An aspartate on a strand of bacterial Fe2+ transport system protein A stands out at this binding site, a negative charge among greasy neighbours such as leucine and isoleucine. The binder facing it is a nanobody, numbered sequentially along its chain. Nothing here is measured in a lab: structures and outcomes alike are computed predictions.

The target's sequence: MNLSEGNIHGKYCVISMDLAFQTQRRLQALGMTLDTEIEILHKKHNGTLAINLRGTRFALGKNISEHIEVVPCQKK

The starting nanobody: QVQLVESGGGSVQAGGSLRLSCAASGVTPSIIMLGWFRQAPGKQREFVAAISLSSGRIYYADSVKGRFTITRDNAKNTMYLQMDSLKPEDTAVYYCNAKTTDSDYTYTSYWGQGTQVTVSS

A model of the two together, with the target as the first chain:
Amino acid sequence: MNLSEGNIHGKYCVISMDLAFQTQRRLQALGMTLDTEIEILHKKHNGTLAINLRGTRFALGKNISEHIEVVPCQKK
Amino acid sequence: QVQLVESGGGSVQAGGSLRLSCAASGVTPSIIMLGWFRQAPGKQREFVAAISLSSGRIYYADSVKGRFTITRDNAKNTMYLQMDSLKPEDTAVYYCNAKTTDSDYTYTSYWGQGTQVTVSS
Repeated sequence: MNLSEGNIHGKYCVISMDLAFQTQRRLQALGMTLDTEIEILHKKHNGTLAINLRGTRFALGKNISEHIEVVPCQKK
Repeated sequence: QVQLVESGGGSVQAGGSLRLSCAASGVTPSIIMLGWFRQAPGKQREFVAAISLSSGRIYYADSVKGRFTITRDNAKNTMYLQMDSLKPEDTAVYYCNAKTTDSDYTYTSYWGQGTQVTVSS
């Protein structure tokens, strides 16, 4: 599944990113790499996500989140 | 240039078991994740299971959790998927996937040719 399909309050682990090089580098600098946990905090009507990544909150447009492949984090 | 070869597919009755293998070969400096995906006729390819070589974490799709087990050989060039309690819904072509990174931190996916798994009721 991709991150844009995630549910509010869902926790997802990144297994792939298929993004333009500069966009991927920017996300990696913010701490988004493979195995990273992302929590979805809010979802706007236009598909923009507010996420928590390593304790930092920021927004992702649907044009970015639909290219981040995730799975629900499997803990416990 | 990673080459992936799947094996172990076949036909089995519901409730049965199969073990898939994925042999990785070729010159690759940085495989960071190995995994299994599947595609049933007329459906999109879906995630099944993965193991991160960088963190050791193992991931399962909810539909297979508790029934499938992904493992890796200590020799580090073969991955397995043990599939138990198989259901007709598990019928699909199963693909091995490897994700690599390069010096520019670009992720690249490599795919095998697939192996058919058929589960009859």

At the outset, the nanobody's CDR2 loop surrounds that aspartate, Asp35, with hydrogen bonds from Ser52, Ser54, Ser55 and Tyr59. Its framework residues Phe37 and Phe47 rest on the target's strands, and CDR3 reaches the helical residues Phe21, Gln24 and Gln28. Each step mutates the current lead, the best nanobody so far, and is compared with it.

Is the Lys99→Val/Tyr105→Gly/Ser109→Arg variant predicted to bind the target worse? No, better, and it becomes the current lead. All three mutations lie in CDR3. Ser109 has no steady contact, whereas arginine hydrogen-bonds to the target's Ser16 and forms a salt bridge with Glu69. Val99 trades lysine's contacts with target Ile15 and Ser16 for Leu34. Gly105 keeps a backbone hydrogen bond to target Gln28 but gives up Gln24 and Arg25, while the nanobody's Tyr107 gains a backbone bond to Gln24. The new charge pair plausibly helps, but no mutation is tested alone.

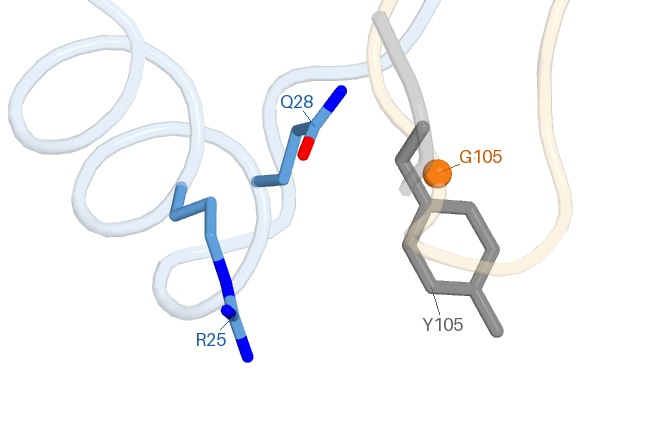
Tyr105→Gly beside Arg25 and Gln28, with the old side chain in gray, the new in orange and target residues in blue. Only one of the repeated predictions is pictured each time, with dashes for its possible hydrogen bonds; the text goes by what most predictions agree on, which may be fewer bonds.

Does the Ile32→Ala variant retain less predicted affinity than the current lead? No, it holds more, and the mutation is carried forward. In CDR1, isoleucine lies against the target's Leu34, which alanine only grazes. The nanobody also loses Val99's contact with that leucine and Arg109's hydrogen bond to target Ser16. The contacts do not explain the gain, though a smaller side chain may ease crowding.

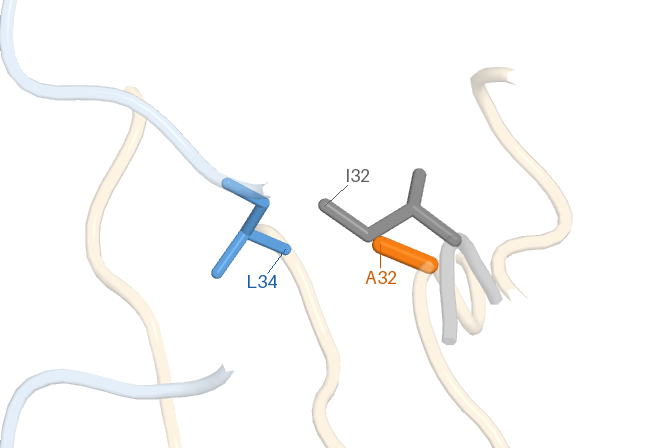
Ile32→Ala next to the target's Leu34.

Is modelled binding lost with Ser54→Ile/Val99→Phe/Thr106→Leu? Yes, it declines, and the lead stands. In CDR3, Phe99 now presses on the target's Ser16 and Leu34, and Leu106 on Phe21 and Arg25. However, Ile54 cannot hydrogen-bond to target Asp35 as serine does, and the nanobody's Tyr60 loses its backbone bond to target Gln74. The added hydrophobic contact may not repay those losses, or the extra bulk may itself fit poorly.

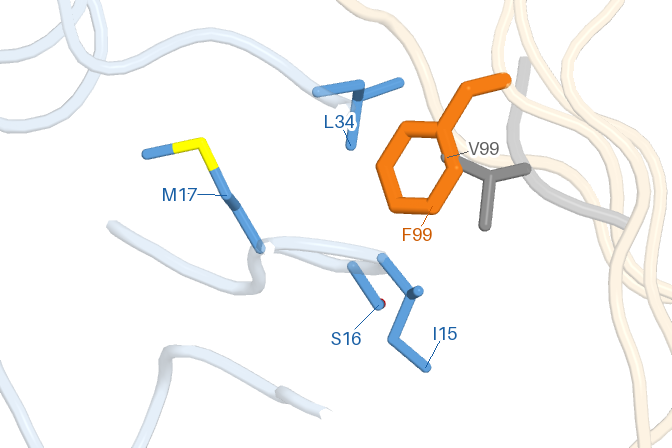
Val99→Phe among the target's Ile15, Ser16, Met17 and Leu34.

Is Ser30→Arg/Thr100→Ile/Asp104→Leu expected to be harmful or helpful to the complex? Neither; it is roughly neutral and is not kept. Nanobody positions 30 and 100 have no lasting contact before or after. Asp104 leans on the target's Phe21, while leucine merely brushes Arg25, suggesting that the Phe21 contact is dispensable.

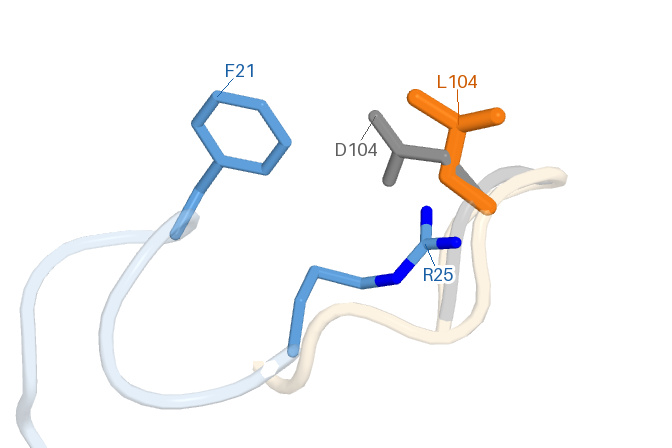
Asp104→Leu near the target's Phe21 and Arg25.

Consider Ser54→Leu/Asp104→Leu/Tyr107→Phe. Does it raise, lower or preserve predicted binding? It lowers it, so the lead is unchanged. Leu54 exchanges a hydrogen bond to the target's Asp35 for contact with Leu34, and Leu104 stays on target Phe21. Phe107 still sits against target Met17, Gln24 and Leu34, but lacks the hydroxyl with which tyrosine bonds to Leu34's backbone. Since leucine at 104 is tolerated in the previous step, the lost hydroxyls are the likelier causes.

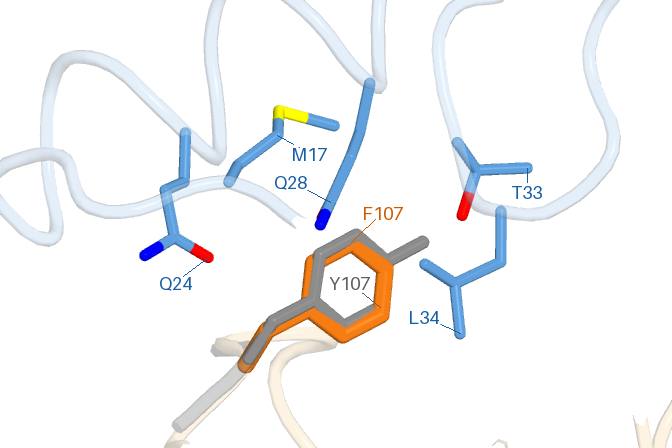
Tyr107→Phe with the target's Met17, Gln24, Gln28, Thr33 and Leu34.

Is Ser55→Thr/Tyr59→His/Arg109→Ile something I'd regret ordering? Probably; computed binding gets worse, and it is set aside. Thr55 and His59 both keep their hydrogen bonds to the target's Asp35, although the nanobody's Ser54 loses its own. Histidine reaches target Gln74 but no longer covers Ile15. Uncharged Ile109 forfeits the salt bridges that arginine makes in the lead with target Asp18 and Glu69. Any of these losses could contribute.

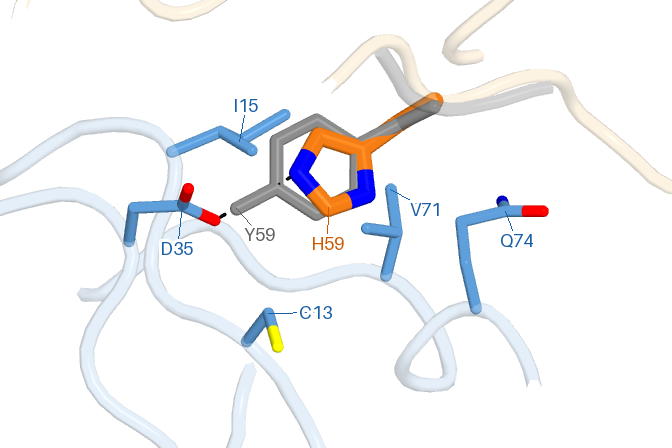
Tyr59→His with the target's Cys13, Ile15, Asp35, Val71 and Gln74.

Is the Arg57→Lys/Val99→Ile/Tyr107→Phe variant predicted to bind worse? Yes, far worse, and it is dropped. Nanobody position 57 is marginal to the interface with either side chain, and Ile99 adds contact with the target's Leu34. Phe107 again lacks the hydrogen bond to that leucine's backbone, and the nanobody's Arg109 slips off target Ser16. The missing hydroxyl is a recurring suspect, but these modest changes do not account for so large a fall.

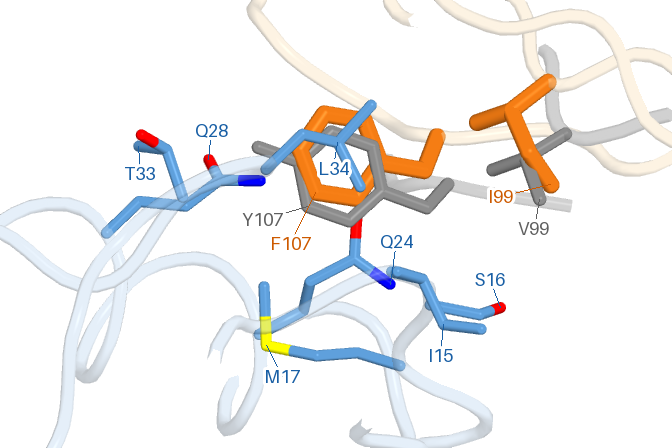
Tyr107→Phe and Val99→Ile near the target's Ile15, Met17, Gln24 and Leu34.

Does the Ile58→Arg/Thr101→Gln/Asp104→Gly variant retain less modelled affinity than the current lead? No, it holds more, and it takes over with all three mutations. Arg58 in CDR2 only skims the target's Gln74, as isoleucine does, and Gln101 in CDR3 just reaches Gln28. Gly104 gives up the contact with target Phe21. No firm new contact explains the improvement; glycine might let the loop settle more easily, but its effect is not isolated.

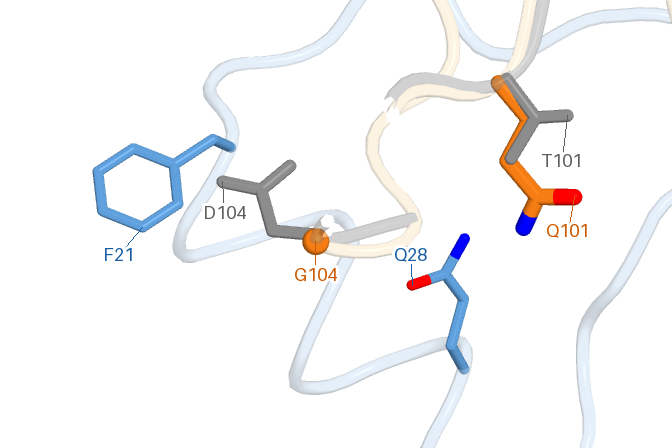
Asp104→Gly and Thr101→Gln near the target's Phe21 and Gln28.

Is predicted binding lost with Ser30→Thr/Ser54→Thr/Gly104→Leu? No, it is preserved, and the lead stays. Thr30 remains out of steady contact, Thr54 gives up serine's hydrogen bond to the target's Asp35, and Leu104 only grazes target Arg25. Since leucine can replace it here, glycine at 104 seems unlikely to explain the previous gain by itself.

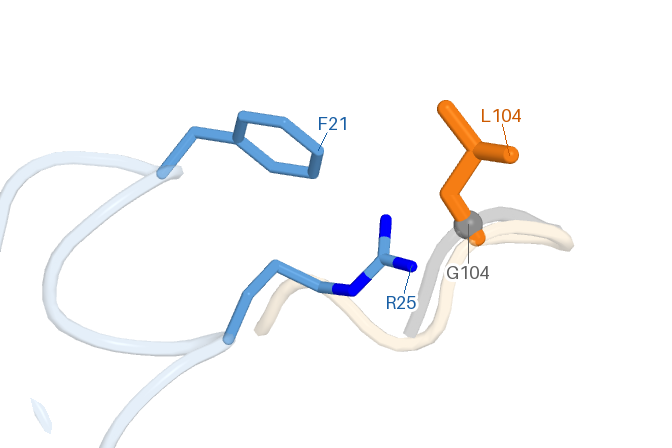
Gly104→Leu near the target's Phe21 and Arg25.

Is Val99→Phe/Gly105→Gln/Tyr107→Gln harmful or helpful to the modelled complex? Very harmful, and it is discarded. No reliable binding arrangement emerges, so the new contacts are unknown. In the lead, Gly105 bonds through its backbone to the target's Gln28, and Tyr107 lies against Met17, Gln24 and Leu34. Removing that ring while enlarging two nearby residues plausibly disrupts the fit of CDR3.

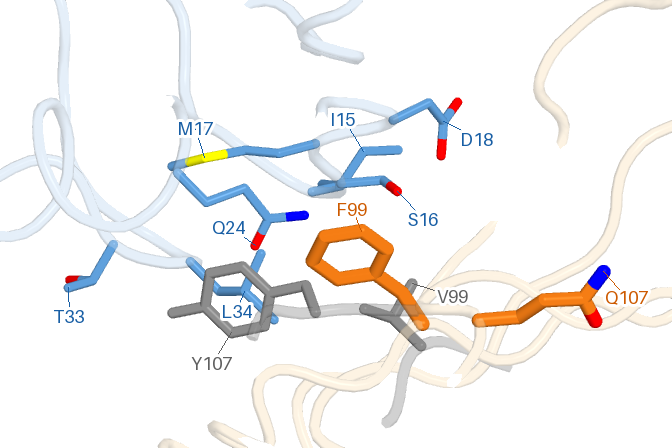
Tyr107→Gln and Val99→Phe, overlaid on the lead's pose, near the target's Ile15, Met17, Gln24 and Leu34.

Consider Ser54→Thr alone. Does it raise, lower or preserve computed binding? It preserves it, without displacing the lead. Serine's hydrogen bond to the target's Asp35 gives way to a glancing touch, perhaps affordable because other CDR2 donors remain. Losing this bond is therefore unlikely to be the whole reason that the variants with isoleucine or leucine here fare worse.

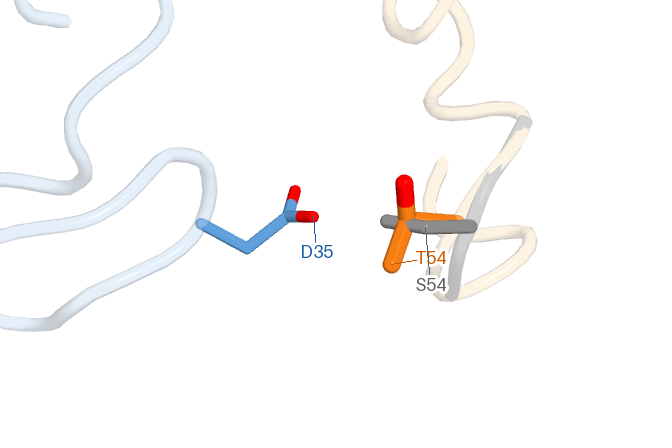
Ser54→Thr beside the target's Asp35.

Is Arg57→Thr something I'd regret ordering? Not really; predicted binding is about unchanged, and the lead keeps its arginine. That side chain only skirts the target's Cys13, Asp35 and Gln74, and threonine only Asp35. A positive charge near an aspartate seems to add little when no steady salt bridge forms.

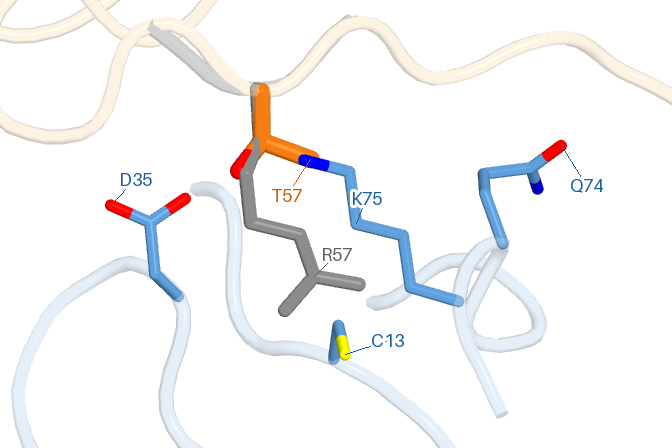
Arg57→Thr near the target's Cys13, Asp35, Gln74 and Lys75.

Is the variant with Leu34→Met, in the nanobody's own CDR1, expected to bind worse? No, about equally, and it is not adopted. Neither side chain makes a steady target contact, so this conservative hydrophobic swap has little to alter at the interface.

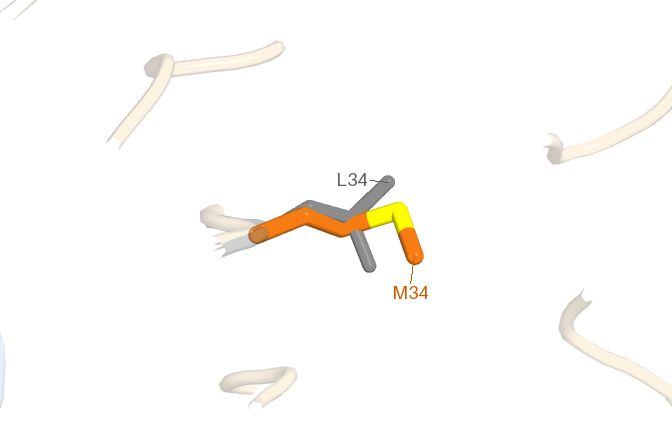
The nanobody's Leu34→Met, with no target residue close enough to draw.

Does the Pro29→Gly variant retain less predicted affinity than the current lead? No, about the same, so proline stays. This CDR1 position has no lasting contact either way. Glycine should loosen the backbone, and the nanobody's Val99 regains contact with the target's Leu34, but neither makes an evident difference.

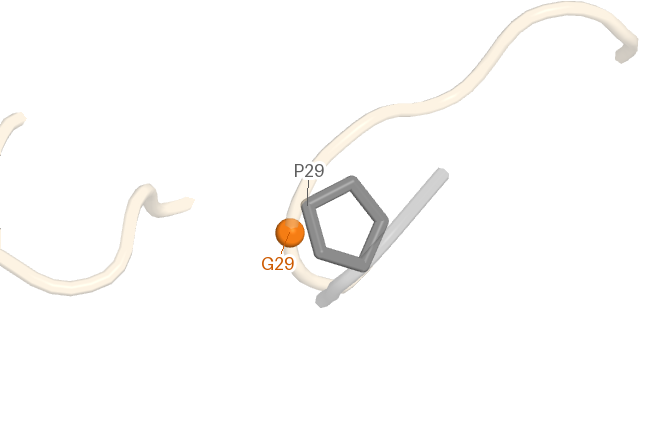
Pro29→Gly, with no target residue close enough to draw.

Is modelled binding lost with Tyr59→Leu? Yes, it declines sharply, and the lead is retained. Tyrosine spans the target's Cys13, Ile15 and Val71 while hydrogen-bonding to Asp35; leucine keeps only Val71. The nanobody's Ser52 and Ser54 also lose their bonds to Asp35, which a new salt bridge from Arg57 does not offset. This lone mutation suggests that the tyrosine both covers the hydrophobic strands and positions CDR2 around the aspartate.

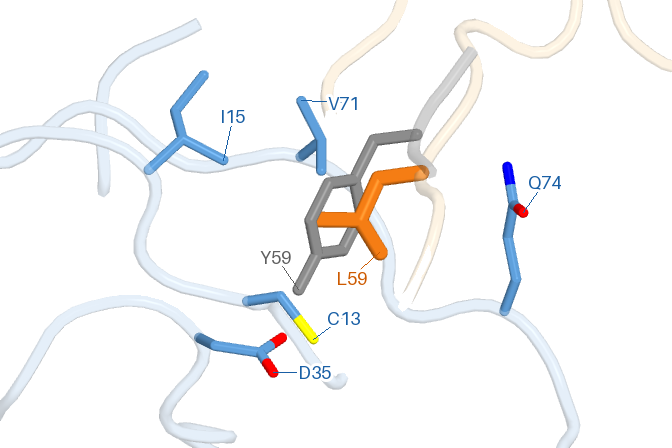
Tyr59→Leu with the target's Cys13, Ile15, Asp35, Val71 and Gln74.

Is Tyr59→Val predicted to be harmful or helpful to the complex? Severely harmful, and tyrosine stays. The variant cannot be placed on the target with confidence. Valine is shorter than leucine and likewise has no hydroxyl, so it presumably can neither cover the target's Cys13, Ile15 and Val71 nor reach Asp35.

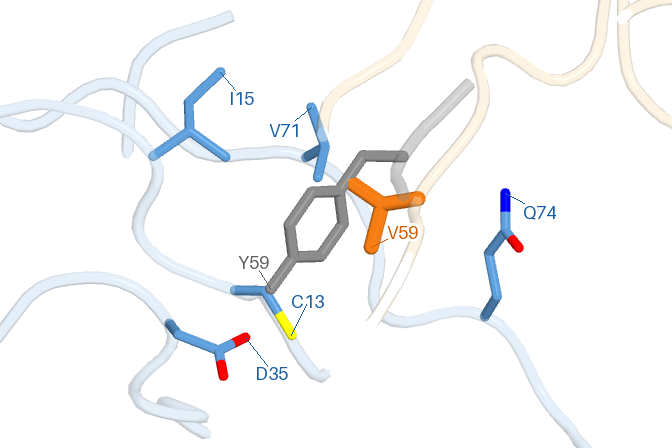
Tyr59→Val with the target's Cys13, Ile15, Asp35, Val71 and Gln74.

Consider Tyr59→Asn/Tyr107→Lys/Arg109→Gly. Does it raise, lower or preserve expected binding? It lowers it greatly, with no dependable model of the complex, and the lead holds. Both tyrosine rings are gone, along with the arginine that pairs with the target's Asp18 and Glu69. Polar replacements probably suit the hydrophobic surfaces poorly, though the blame cannot be divided.

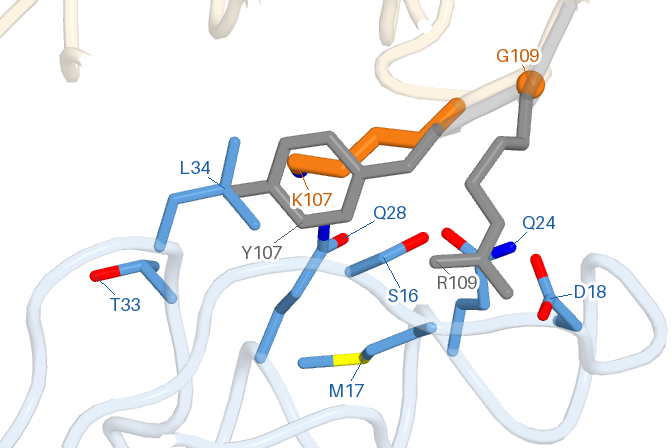
Tyr107→Lys and Arg109→Gly, overlaid on the lead's pose, near the target's Met17, Asp18, Gln24 and Leu34.

Is Ala32→Met/Arg58→Thr/Tyr59→Met something I'd regret ordering? Probably; predicted binding gets worse, and it is not kept. Met32 restores contact with the target's Leu34, reversing the earlier favorable trimming, and Thr58 stays peripheral. Flexible Met59 covers target Ile15 and Val71 but loses Cys13 and the hydrogen bond to Asp35, and the nanobody's Ser54 lets go of Asp35 too. Hydrophobic bulk alone appears not to replace the tyrosine.

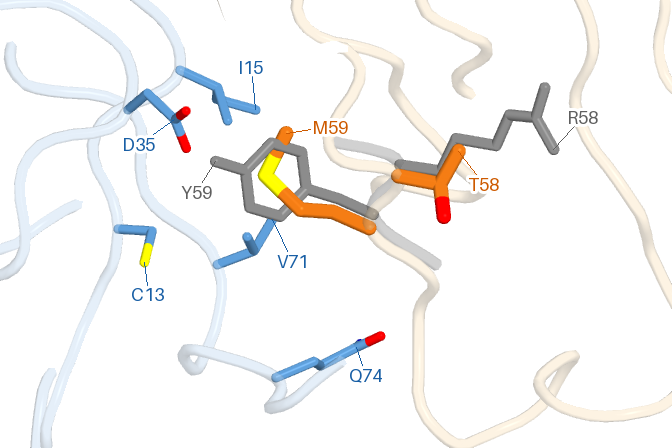
Tyr59→Met and Arg58→Thr near the target's Cys13, Ile15, Asp35, Val71 and Gln74.

The best design overall carries Ile32→Ala/Ile58→Arg/Lys99→Val/Thr101→Gln/Asp104→Gly/Tyr105→Gly/Ser109→Arg. It is predicted to bind far better than the starting nanobody, with moderate confidence in the modelled interface.

Its sequence: QVQLVESGGGSVQAGGSLRLSCAASGVTPSIAMLGWFRQAPGKQREFVAAISLSSGRRYYADSVKGRFTITRDNAKNTMYLQMDSLKPEDTAVYYCNAVTQDSGGTYTRYWGQGTQVTVSS

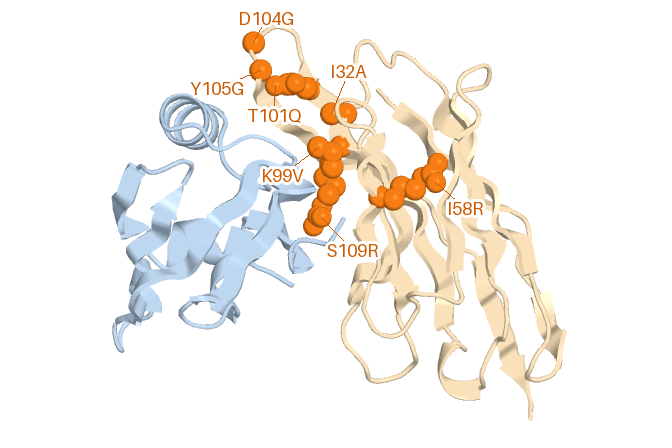
The final complex, with the target in pale blue, the nanobody in pale orange and side chains that differ from the start as orange spheres.

For this target, the predictions favor two nanobody tyrosines, each combining a broad ring with a hydrogen-bonding hydroxyl. Tyr59, the best supported, covers the target's Cys13, Ile15 and Val71 and bonds to Asp35. Tyr107 lies on target Met17, Gln24 and Leu34 and bonds to Leu34's backbone; every variant replacing it fares worse, though always alongside other mutations. Small polar residues at nanobody positions 52, 54 and 55 suit target Asp35, and arginine at 109 suits the acidic Asp18 and Glu69. The nanobody's Met33, Phe37 and Phe47, never varied, supply further packing.

The predictions also favor a small side chain at nanobody position 32, while positions 29, 30, 34, 57 and 104 tolerate the changes seen in neutral variants. They argue against aliphatic replacements for Tyr59 and, less firmly, against removing Tyr107's hydroxyl or Arg109's charge, or adding hydrophobic bulk at 54 or 99.